# Substitutions in a minibinder against a Cupriavidus HAD domain-containing protein

Target sequence: MAATLYLGIDGVLHPRAISFTKGERLPKLRDAGHSLFENHLILERALEQCPHTVVIVHSWWVPLLGYRRTVEAIPERLRTRIIGATCRGNRRLPFALTSATTRREWLRQDILRRRPATPVLLDCDFCQVLSMLADSACVVDARMGLATIGAAERLVSLLQDANGSD

Starting binder, 81 residues: SEKQFDDQLELAISALKELGKDVDEDDKEEYYELLDSYNELVKEAKQGKYDFDKLEEFIDRFDKLYQKVYLKIVLGDDDDN

Folding the sequences together gives this model.
């Protein structure tokens, strides 16, 4: 049974502290000495051990930049695994719209709609750990992301242990 | 489960500390209410009382404040016009 990975970007693939600037193709990291997607090889190695795992992007990148631009920004080896996002949008969202719902609600609704057999969460925000994900979540430090000690091993364990359907 | 409860509380304290660094004057009252709620949950858990409804309410309130603060930071309120 193949796992479905709900993938956070900020605080996972690079440090959480970013800013989006109107007119810029990509957001910028606030932390000097870091690069967007700096942890991508860690995730790529994990997914190579789990070749049937598909990825759902779970990030504010999607409504802010659009789905296509978000996927195009993601390194190619990860991009080929992506099948969707919890929030799909190809337009900028006004602030009023962003206050109407949260990432937690996007995640809840996507799981209800998609009904993945084995959902796995990778995120830096503990609020994304819905009760149904309590035993299938990998929560990482928002600064270290996937470089958090033990995080990659935890992720692979969750993805390979797709029999969490006990 | 009690393990899930304890795991959430352990993650919550780190998240509260980080959120506190970014909260402005408009959001301080809600932040302190969240701190009070967290402290009550921890106190009750140490006494063997695991109030899952209270935990869920705390997480929902935290999530909303976290997103409000996050969007202010990553968008800079000037971009809405």
């Amino acid at each position: 049974m193949a796992a479905t990975l709900y993938l956070g970007i900020d605080g996972v693939l690079h440090p959480r502290a970013i800013s989006f600037t109107k007119g810029e193709r990509l957001p910028k990291l606030r932390d000097a000495g870091h690069s967007l997607f700096e942890n991508h090889l860690i995730l790529e190695r994990a997914l190579e051990q789990c070749p049937h795992t598909v990825v759902i992007v779970h990030s504010w990148w999607v409504p802010l930049l659009g789905y296509r631009r978000t996927v195009e920004a993601i390194p190619e080896r990860l991009r080929t695994r992506i099948i969707g996002a919890t929030c799909r949008g190809n337009r900028r969202l006004p602030f009023a719209l962003t206050s109407a719902t949260t990432r937690r609600e996007w995640l809840r609704q996507d799981i209800l709609r998609r009904r993945p057999a084995t959902p796995v969460l990778l995120d830096c925000d503990f609020c994304q750990v819905l009760s149904m994900l309590a035993d299938s979540a990998c929560v990482v430090d928002a600064r270290m992301g996937l470089a958090t000690i033990g995080a990659a091993e935890r992720l692979v364990s969750l993805l390979q242990d797709a029999n969490g359907s006990d | 489960s009690e393990k899930q409860f304890d795991d959430q509380l352990e993650l919550a304290i780190s998240a509260l500390k980080e959120l506190g660094k970014d909260v402005d004057e408009d959001d301080k009252e809600e932040y302190y209410e969240l701190l009070d709620s967290y402290n009550e949950l921890v106190k009750e858990a140490k006494q063997g009382k695991y109030d899952f409804d209270k935990l869920e309410e705390f997480i929902d309130r935290f999530d909303k404040l976290y997103q409000k603060v996050y969007l202010k930071i990553v968008l800079g309120d000037d971009d809405d016009n």

The binder's third helix ran from the target's Arg104, past Cys127, Thr102 and Trp60, to a loop bearing Arg16, Ile18 and Phe20. Its first helix lay against target Phe126. All structures and changes in binding described here were computed, not measured. Each variant was compared with its parent, the best design up to that point.

## Y66F and L75Y

Binder Tyr66 hydrogen-bonded to and rested against target Arg16, while Leu75 touched target Leu64. Replacing both was predicted to be harmless but no improvement, and the parent stayed. Both new rings kept the packing partners, suggesting that the lost hydrogen bond was dispensable here.

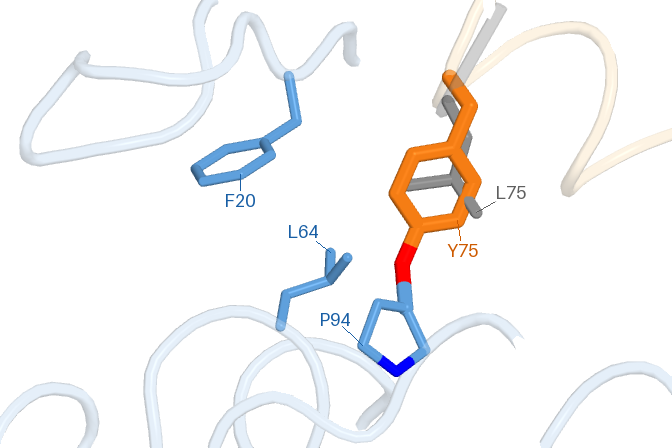
L75Y near target Phe20, Leu64 and Pro94, with the old side chain gray, the new one orange and target residues blue. In every panel, a dashed line is a polar contact in that particular model; the description keeps to bonds found in a majority of the models.

## F62W and Q67S

Binder Phe62 lay against target Phe126 and Cys127. Gln67 touched the target's Trp60 and Thr102 and hydrogen-bonded to nearby backbone. The pair was expected to hurt and was dropped. Trp62 kept both partners, but Ser67, probably too short, lost the backbone bonds and only grazed the surface.

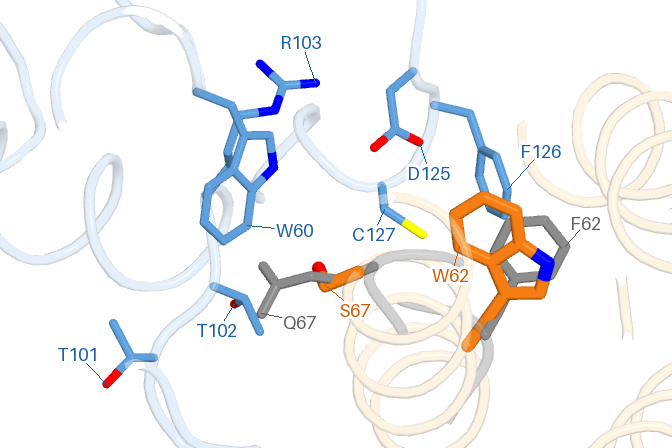
Q67S and F62W with target Trp60, Thr102, Phe126 and Cys127.

## Y66R and D79A

These substitutions replaced binder Tyr66, beside target Arg16, and Asp79, a loop residue brushing target Lys22. They were predicted to be harmful. Arg66 formed a salt bridge with target Asp125 but brought positive charge close to Arg16, which may have outweighed it. Ala79 made no lasting contact.

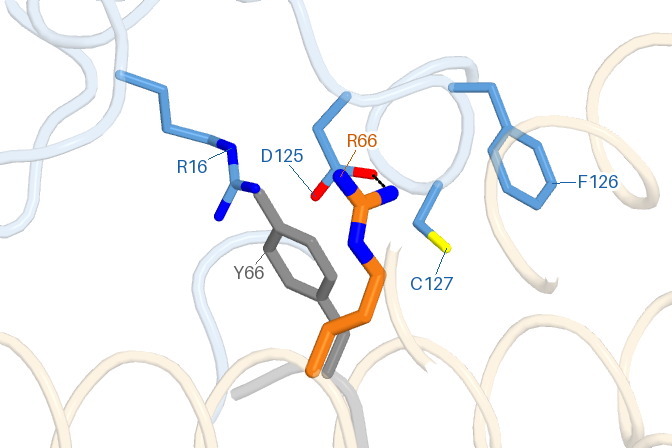
Y66R with target Arg16 and Asp125.

## F58I and D79L

Binder Phe58 and Asp79 only skimmed target Phe126 and Lys22, respectively. This variant was expected to hurt greatly. Ile58 had no stable partner, and Leu79 reached target Phe95. The contacts did not explain so large a loss.

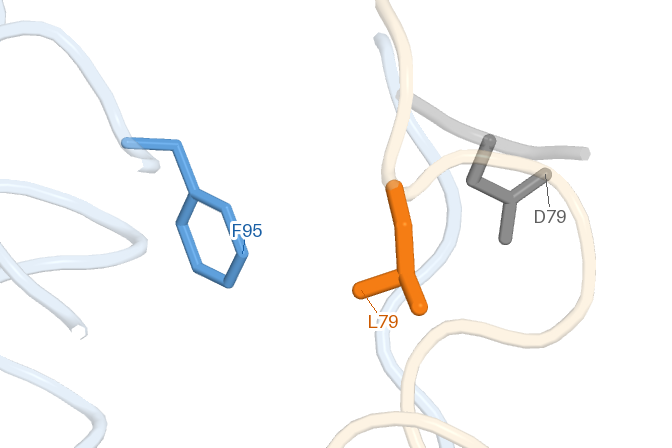
D79L near target Phe95, with the old binder laid onto the new pose.

## D22T and D63R

Binder Asp22 grazed target Arg16. Asp63 hydrogen-bonded to target Thr102 and sat against Arg104 and Cys127, close to the like-charged Asp125. The substitutions were predicted to be very harmful, and the binder could not be placed reliably. A long, positive side chain beside target Arg104 was a possible cause.

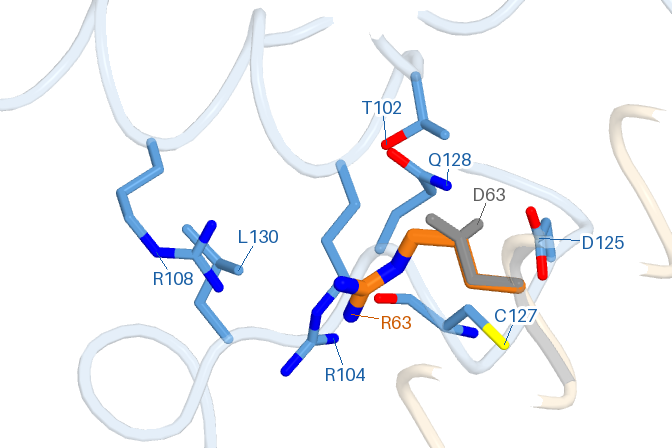
D63R near target Thr102, Arg104, Asp125 and Cys127, with the variant laid onto the earlier design's pose.

## D63A and V74M

Binder Asp63 lay near target Asp125, while Val74 touched target Ile18 and Phe20 and made a backbone hydrogen bond with the latter. Together the changes were expected to help, and this variant became the parent.

Ala63 gave up the bond to target Thr102 but removed the charge beside Asp125. Met74 kept valine's contacts and also reached target Trp60. Binder Asp60 gained a salt bridge to target Arg108, and Tyr66 a hydrogen bond to target Asp125. Reduced repulsion and fuller hydrophobic packing could both have contributed.

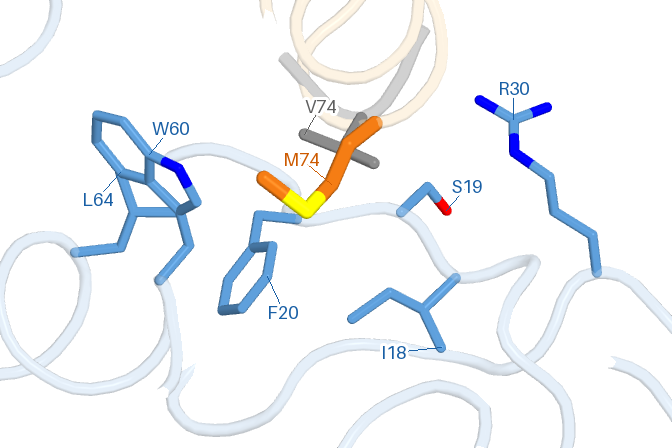
V74M with target Ile18, Phe20 and Trp60.

## A63D and M74A

Binder Ala63 rested on target Arg104 and Cys127, and Met74 spanned target Ile18, Phe20 and Trp60. Changing both was predicted to be harmful. Asp63 again approached target Asp125, and the new bonds to Arg108 and Asp125 vanished. Ala74 retained only target Phe20, so repulsion and lost packing were both plausible causes.

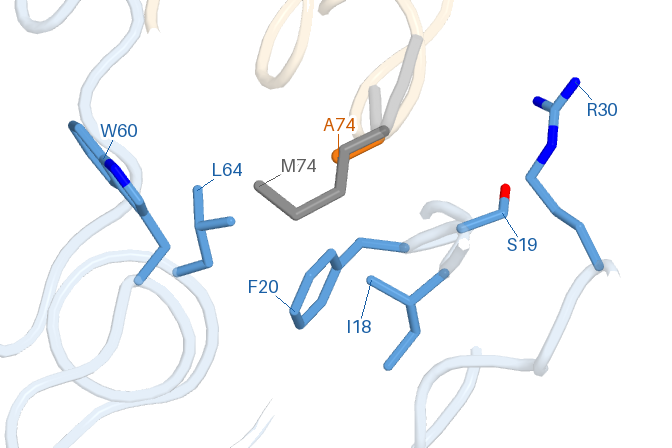
M74A with target Ile18, Phe20 and Trp60.

## Y70D and M74K

Binder Tyr70 lay against target Arg16 and hydrogen-bonded to its backbone, a helical turn from Met74 at target Ile18, Phe20 and Trp60. Predicted binding was about unchanged, so the parent was retained. Asp70 formed a salt bridge with target Arg16, and Lys74 one with target Asp10 while still touching Ile18 and Phe20. These charge pairs may have offset the lost packing on Trp60.

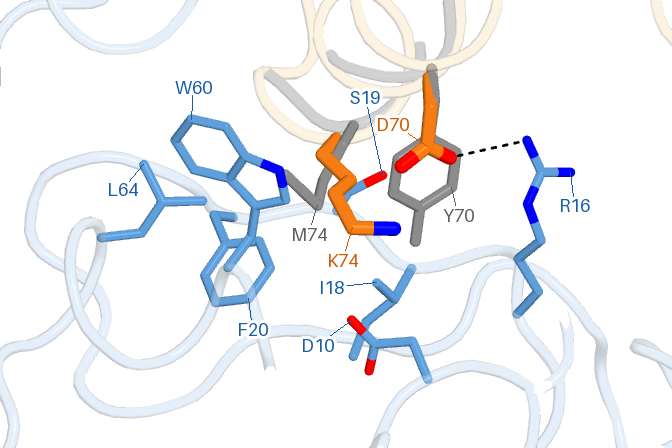
M74K and Y70D with target Asp10, Arg16, Ile18 and Phe20.

## A15L and Y66G

Binder Ala15 touched target Phe126, and Tyr66 hydrogen-bonded to target Arg16 and Asp125. The variant was expected to hurt severely. Leu15 still met Phe126, but Gly66 made no persistent contact. Losing the ring was a likely cause, and glycine also tends to destabilize helices.

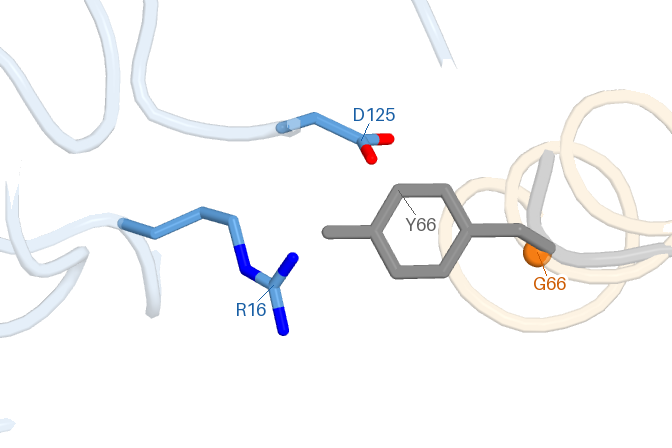
Y66G with target Arg16 and Asp125.

## D60L and Y66V

Binder Asp60 formed salt bridges with target Arg104 and Arg108, while Tyr66 linked target Arg16 and Asp125. Making both aliphatic was predicted to be very harmful. The binder shifted, Leu60 and Val66 scarcely reached the target, and binder Glu56 lost its bridge to Arg108. The polar contacts had probably helped position the helix.

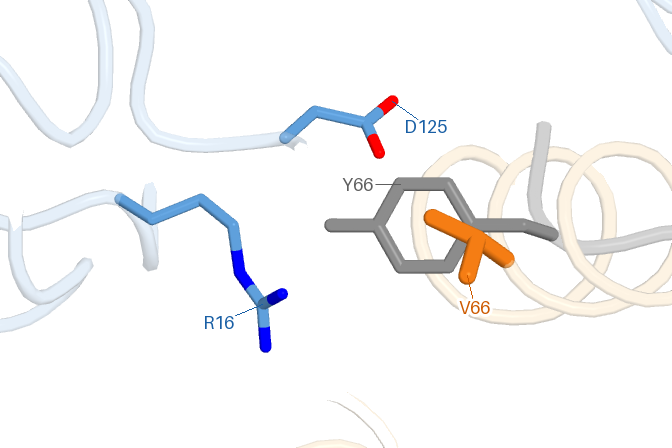
Y66V with target Arg16 and Asp125.

## D60A and Q67M

Binder Asp60 paired with target Arg104 and Arg108. Gln67 hydrogen-bonded to target Trp60 and the backbone of Ser99, Thr101 and Arg103. These replacements were expected to hurt badly. Ala60 lost contact, and Met67 packed against target Trp60 and Thr102 without hydrogen bonds. Packing alone apparently could not replace the polar interactions.

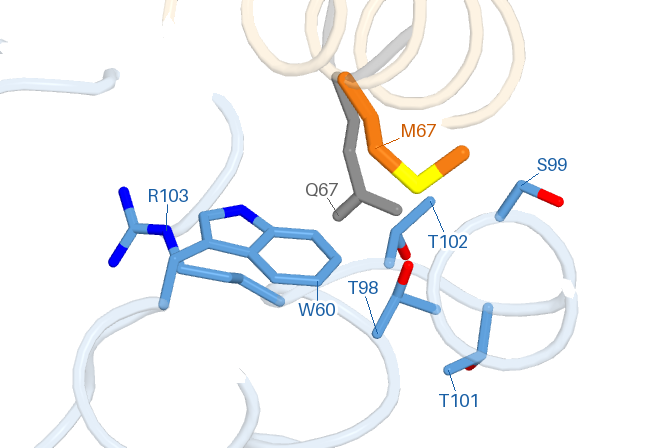
Q67M with target Trp60, Ser99, Thr101, Thr102 and Arg103.

## Q4K and Q67D

Binder Gln4 brushed target Ala134 and Asp135, and Gln67 bonded to target Trp60 and the backbone around Thr102. The pair was predicted to be helpful and was carried forward into a new parent.

Lys4 packed against target Ala134 and formed a salt bridge with Asp135. Asp67 kept the packing on target Trp60 and Thr102 but hydrogen-bonded only to the Arg103 backbone, and binder Tyr70 now touched Trp60. The added charge pair may have helped, as may a carboxylate's suitability for accepting a backbone hydrogen bond. Neither substitution was tested alone.

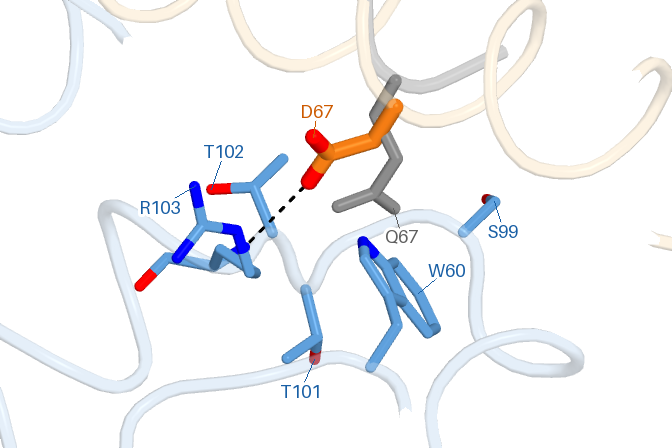
Q67D with target Trp60, Thr102 and Arg103.

## F62Y and Y70R

Binder Phe62 rested on target Phe126 and Cys127. Tyr70 touched target Arg16 and Trp60 and hydrogen-bonded to Asp10 and the Arg16 backbone. The changes were expected neither to help nor to hurt, and were not kept. Tyr62 preserved the packing. Arg70 retained its contacts with target Arg16 despite their like charges but lost the others, suggesting a tolerant position.

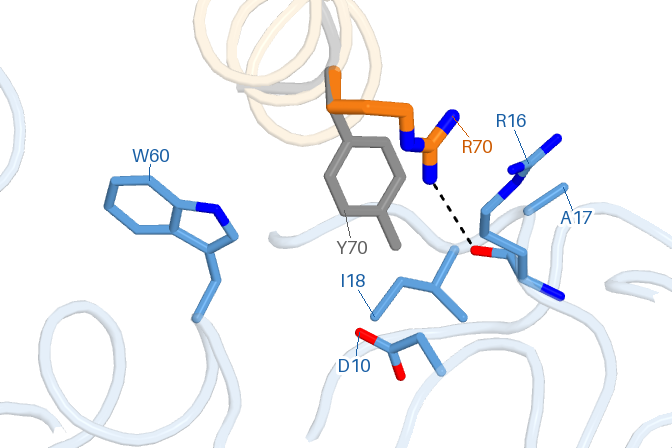
Y70R with target Asp10, Arg16 and Trp60.

## A63D and M74V

Binder Ala63, against target Arg104 and Cys127, and Met74, against target Ile18, Phe20 and Trp60, reverted to their starting residues. This was predicted to be very harmful. Asp63 hydrogen-bonded to target Thr102 and Gln128 but again neighboured Asp125, Val74 fell short of Trp60, and both salt bridges to target Arg108 disappeared. The result supported the earlier pair without separating its members.

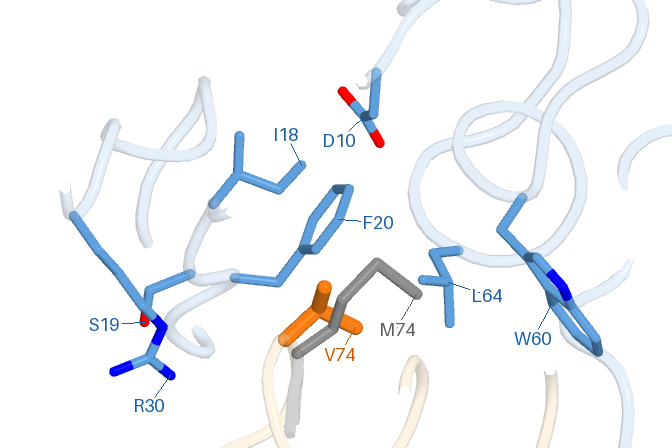
M74V with target Ile18, Phe20 and Trp60.

## L11F and A63I

Binder Leu11 touched target Phe126, and Ala63 touched target Arg104 and Cys127. Enlarging both was expected to hurt greatly. They kept their partners and Ile63 added target Thr102, but binder Ile59 lost target Phe126 and Cys127, and Asp67 came close to target Asp125. The extra bulk may have disturbed a close fit.

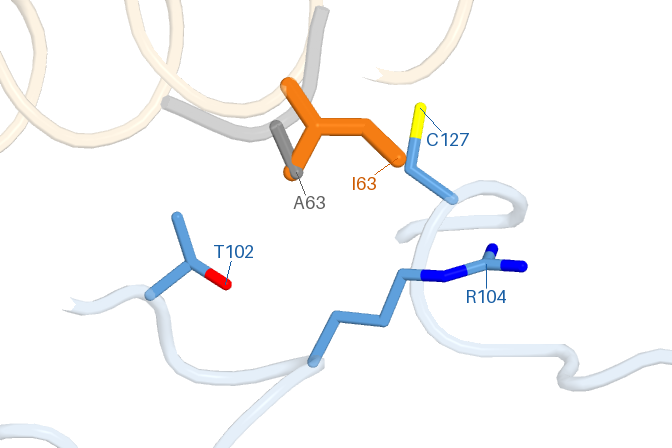
A63I with target Thr102, Arg104 and Cys127.

## F62L and D67Q

Binder Phe62 lay on target Phe126 and Cys127, while Asp67 bonded to the target's Arg103 backbone. The variant was predicted to be highly harmful. Leu62 kept both partners and Gln67 regained hydrogen bonds, yet binder Tyr66 lost target Asp125 and Tyr70 lost target Trp60. Leucine may have filled the site less well than a ring, or glutamine may have displaced neighbouring contacts.

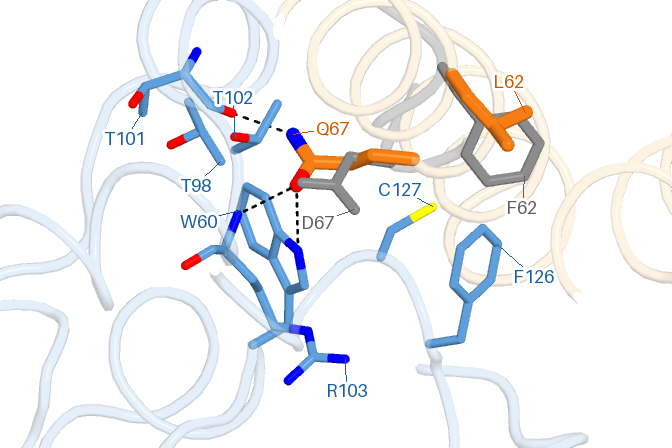
D67Q and F62L with target Trp60, Thr102, Arg103, Phe126 and Cys127.

## A12K and L71V

Binder Ala12 met target Phe126, and Leu71 met target Trp60. Their replacement was expected to hurt severely. Val71 still touched Trp60, but Lys12 only grazed Phe126, which binder Ala15 and Ile59 also lost. A long, charged side chain probably suited this hydrophobic cluster poorly, although valine may have contributed.

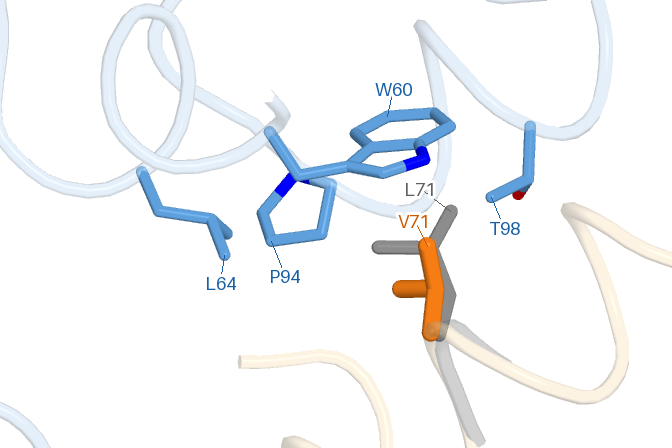
L71V with target Trp60 and Leu64.

## E56A and M74K

Binder Glu56 formed salt bridges with target Arg104 and Arg108, and Met74 lay against target Ile18, Phe20 and Trp60. The combination was predicted to be very harmful. Ala56 lost contact, whereas Lys74 kept methionine's partners and paired with target Asp10. Because Lys74 had been tolerated alongside Asp70, losing Glu56 was the likelier cause, though the backgrounds differed.

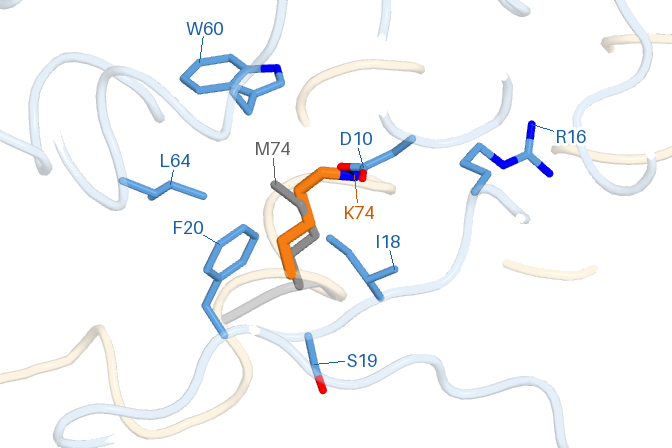
M74K with target Asp10, Ile18, Phe20 and Trp60.

## Final design

The best design carried Q4K, D63A, Q67D and V74M. It was predicted to bind far better than the starting binder, with a confidently modelled interface.

Final sequence: SEKKFDDQLELAISALKELGKDVDEDDKEEYYELLDSYNELVKEAKQGKYDFDKLEEFIDRFAKLYDKVYLKIMLGDDDDN

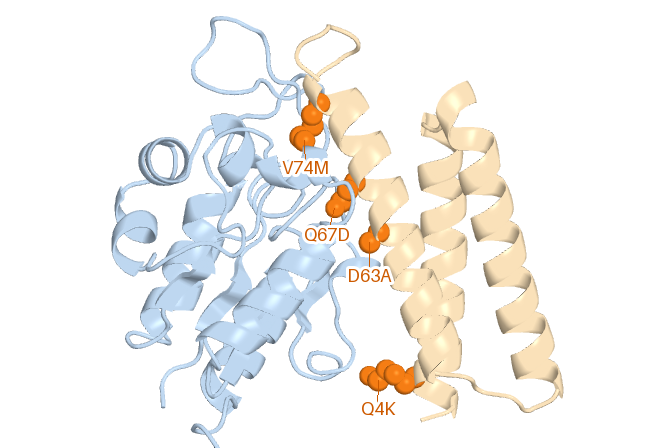
The final complex, with the target pale blue, the binder pale orange and side chains that differ from the start as orange spheres.

## What the target wants from a binder

Because substitutions came in pairs, preferences at single positions remained inferences. The predictions favored acidic binder residues at 56 and 60, facing target Arg104 and Arg108, and lysine at 4, facing target Asp135. Around target Phe126 and Cys127, they favored close hydrophobic packing from binder Leu11, Ala12, Ala15 and Ile59, with phenylalanine or tyrosine at 62 and a small, neutral residue at 63.

Farther along the third helix, the preferred binder had an aromatic ring at 66 near target Arg16 and Asp125, aspartate at 67 bonding to the Arg103 backbone, and Leu71 against target Trp60. Position 74 suited a long side chain such as methionine, reaching target Ile18, Phe20 and Trp60. Binder positions 70 and 75 appeared more permissive.

The predictions argued against removing the acids at 56 or 60, placing charge or bulk at 63, crowding target Phe126, or giving up the ring at 66 or the backbone hydrogen bond at 67.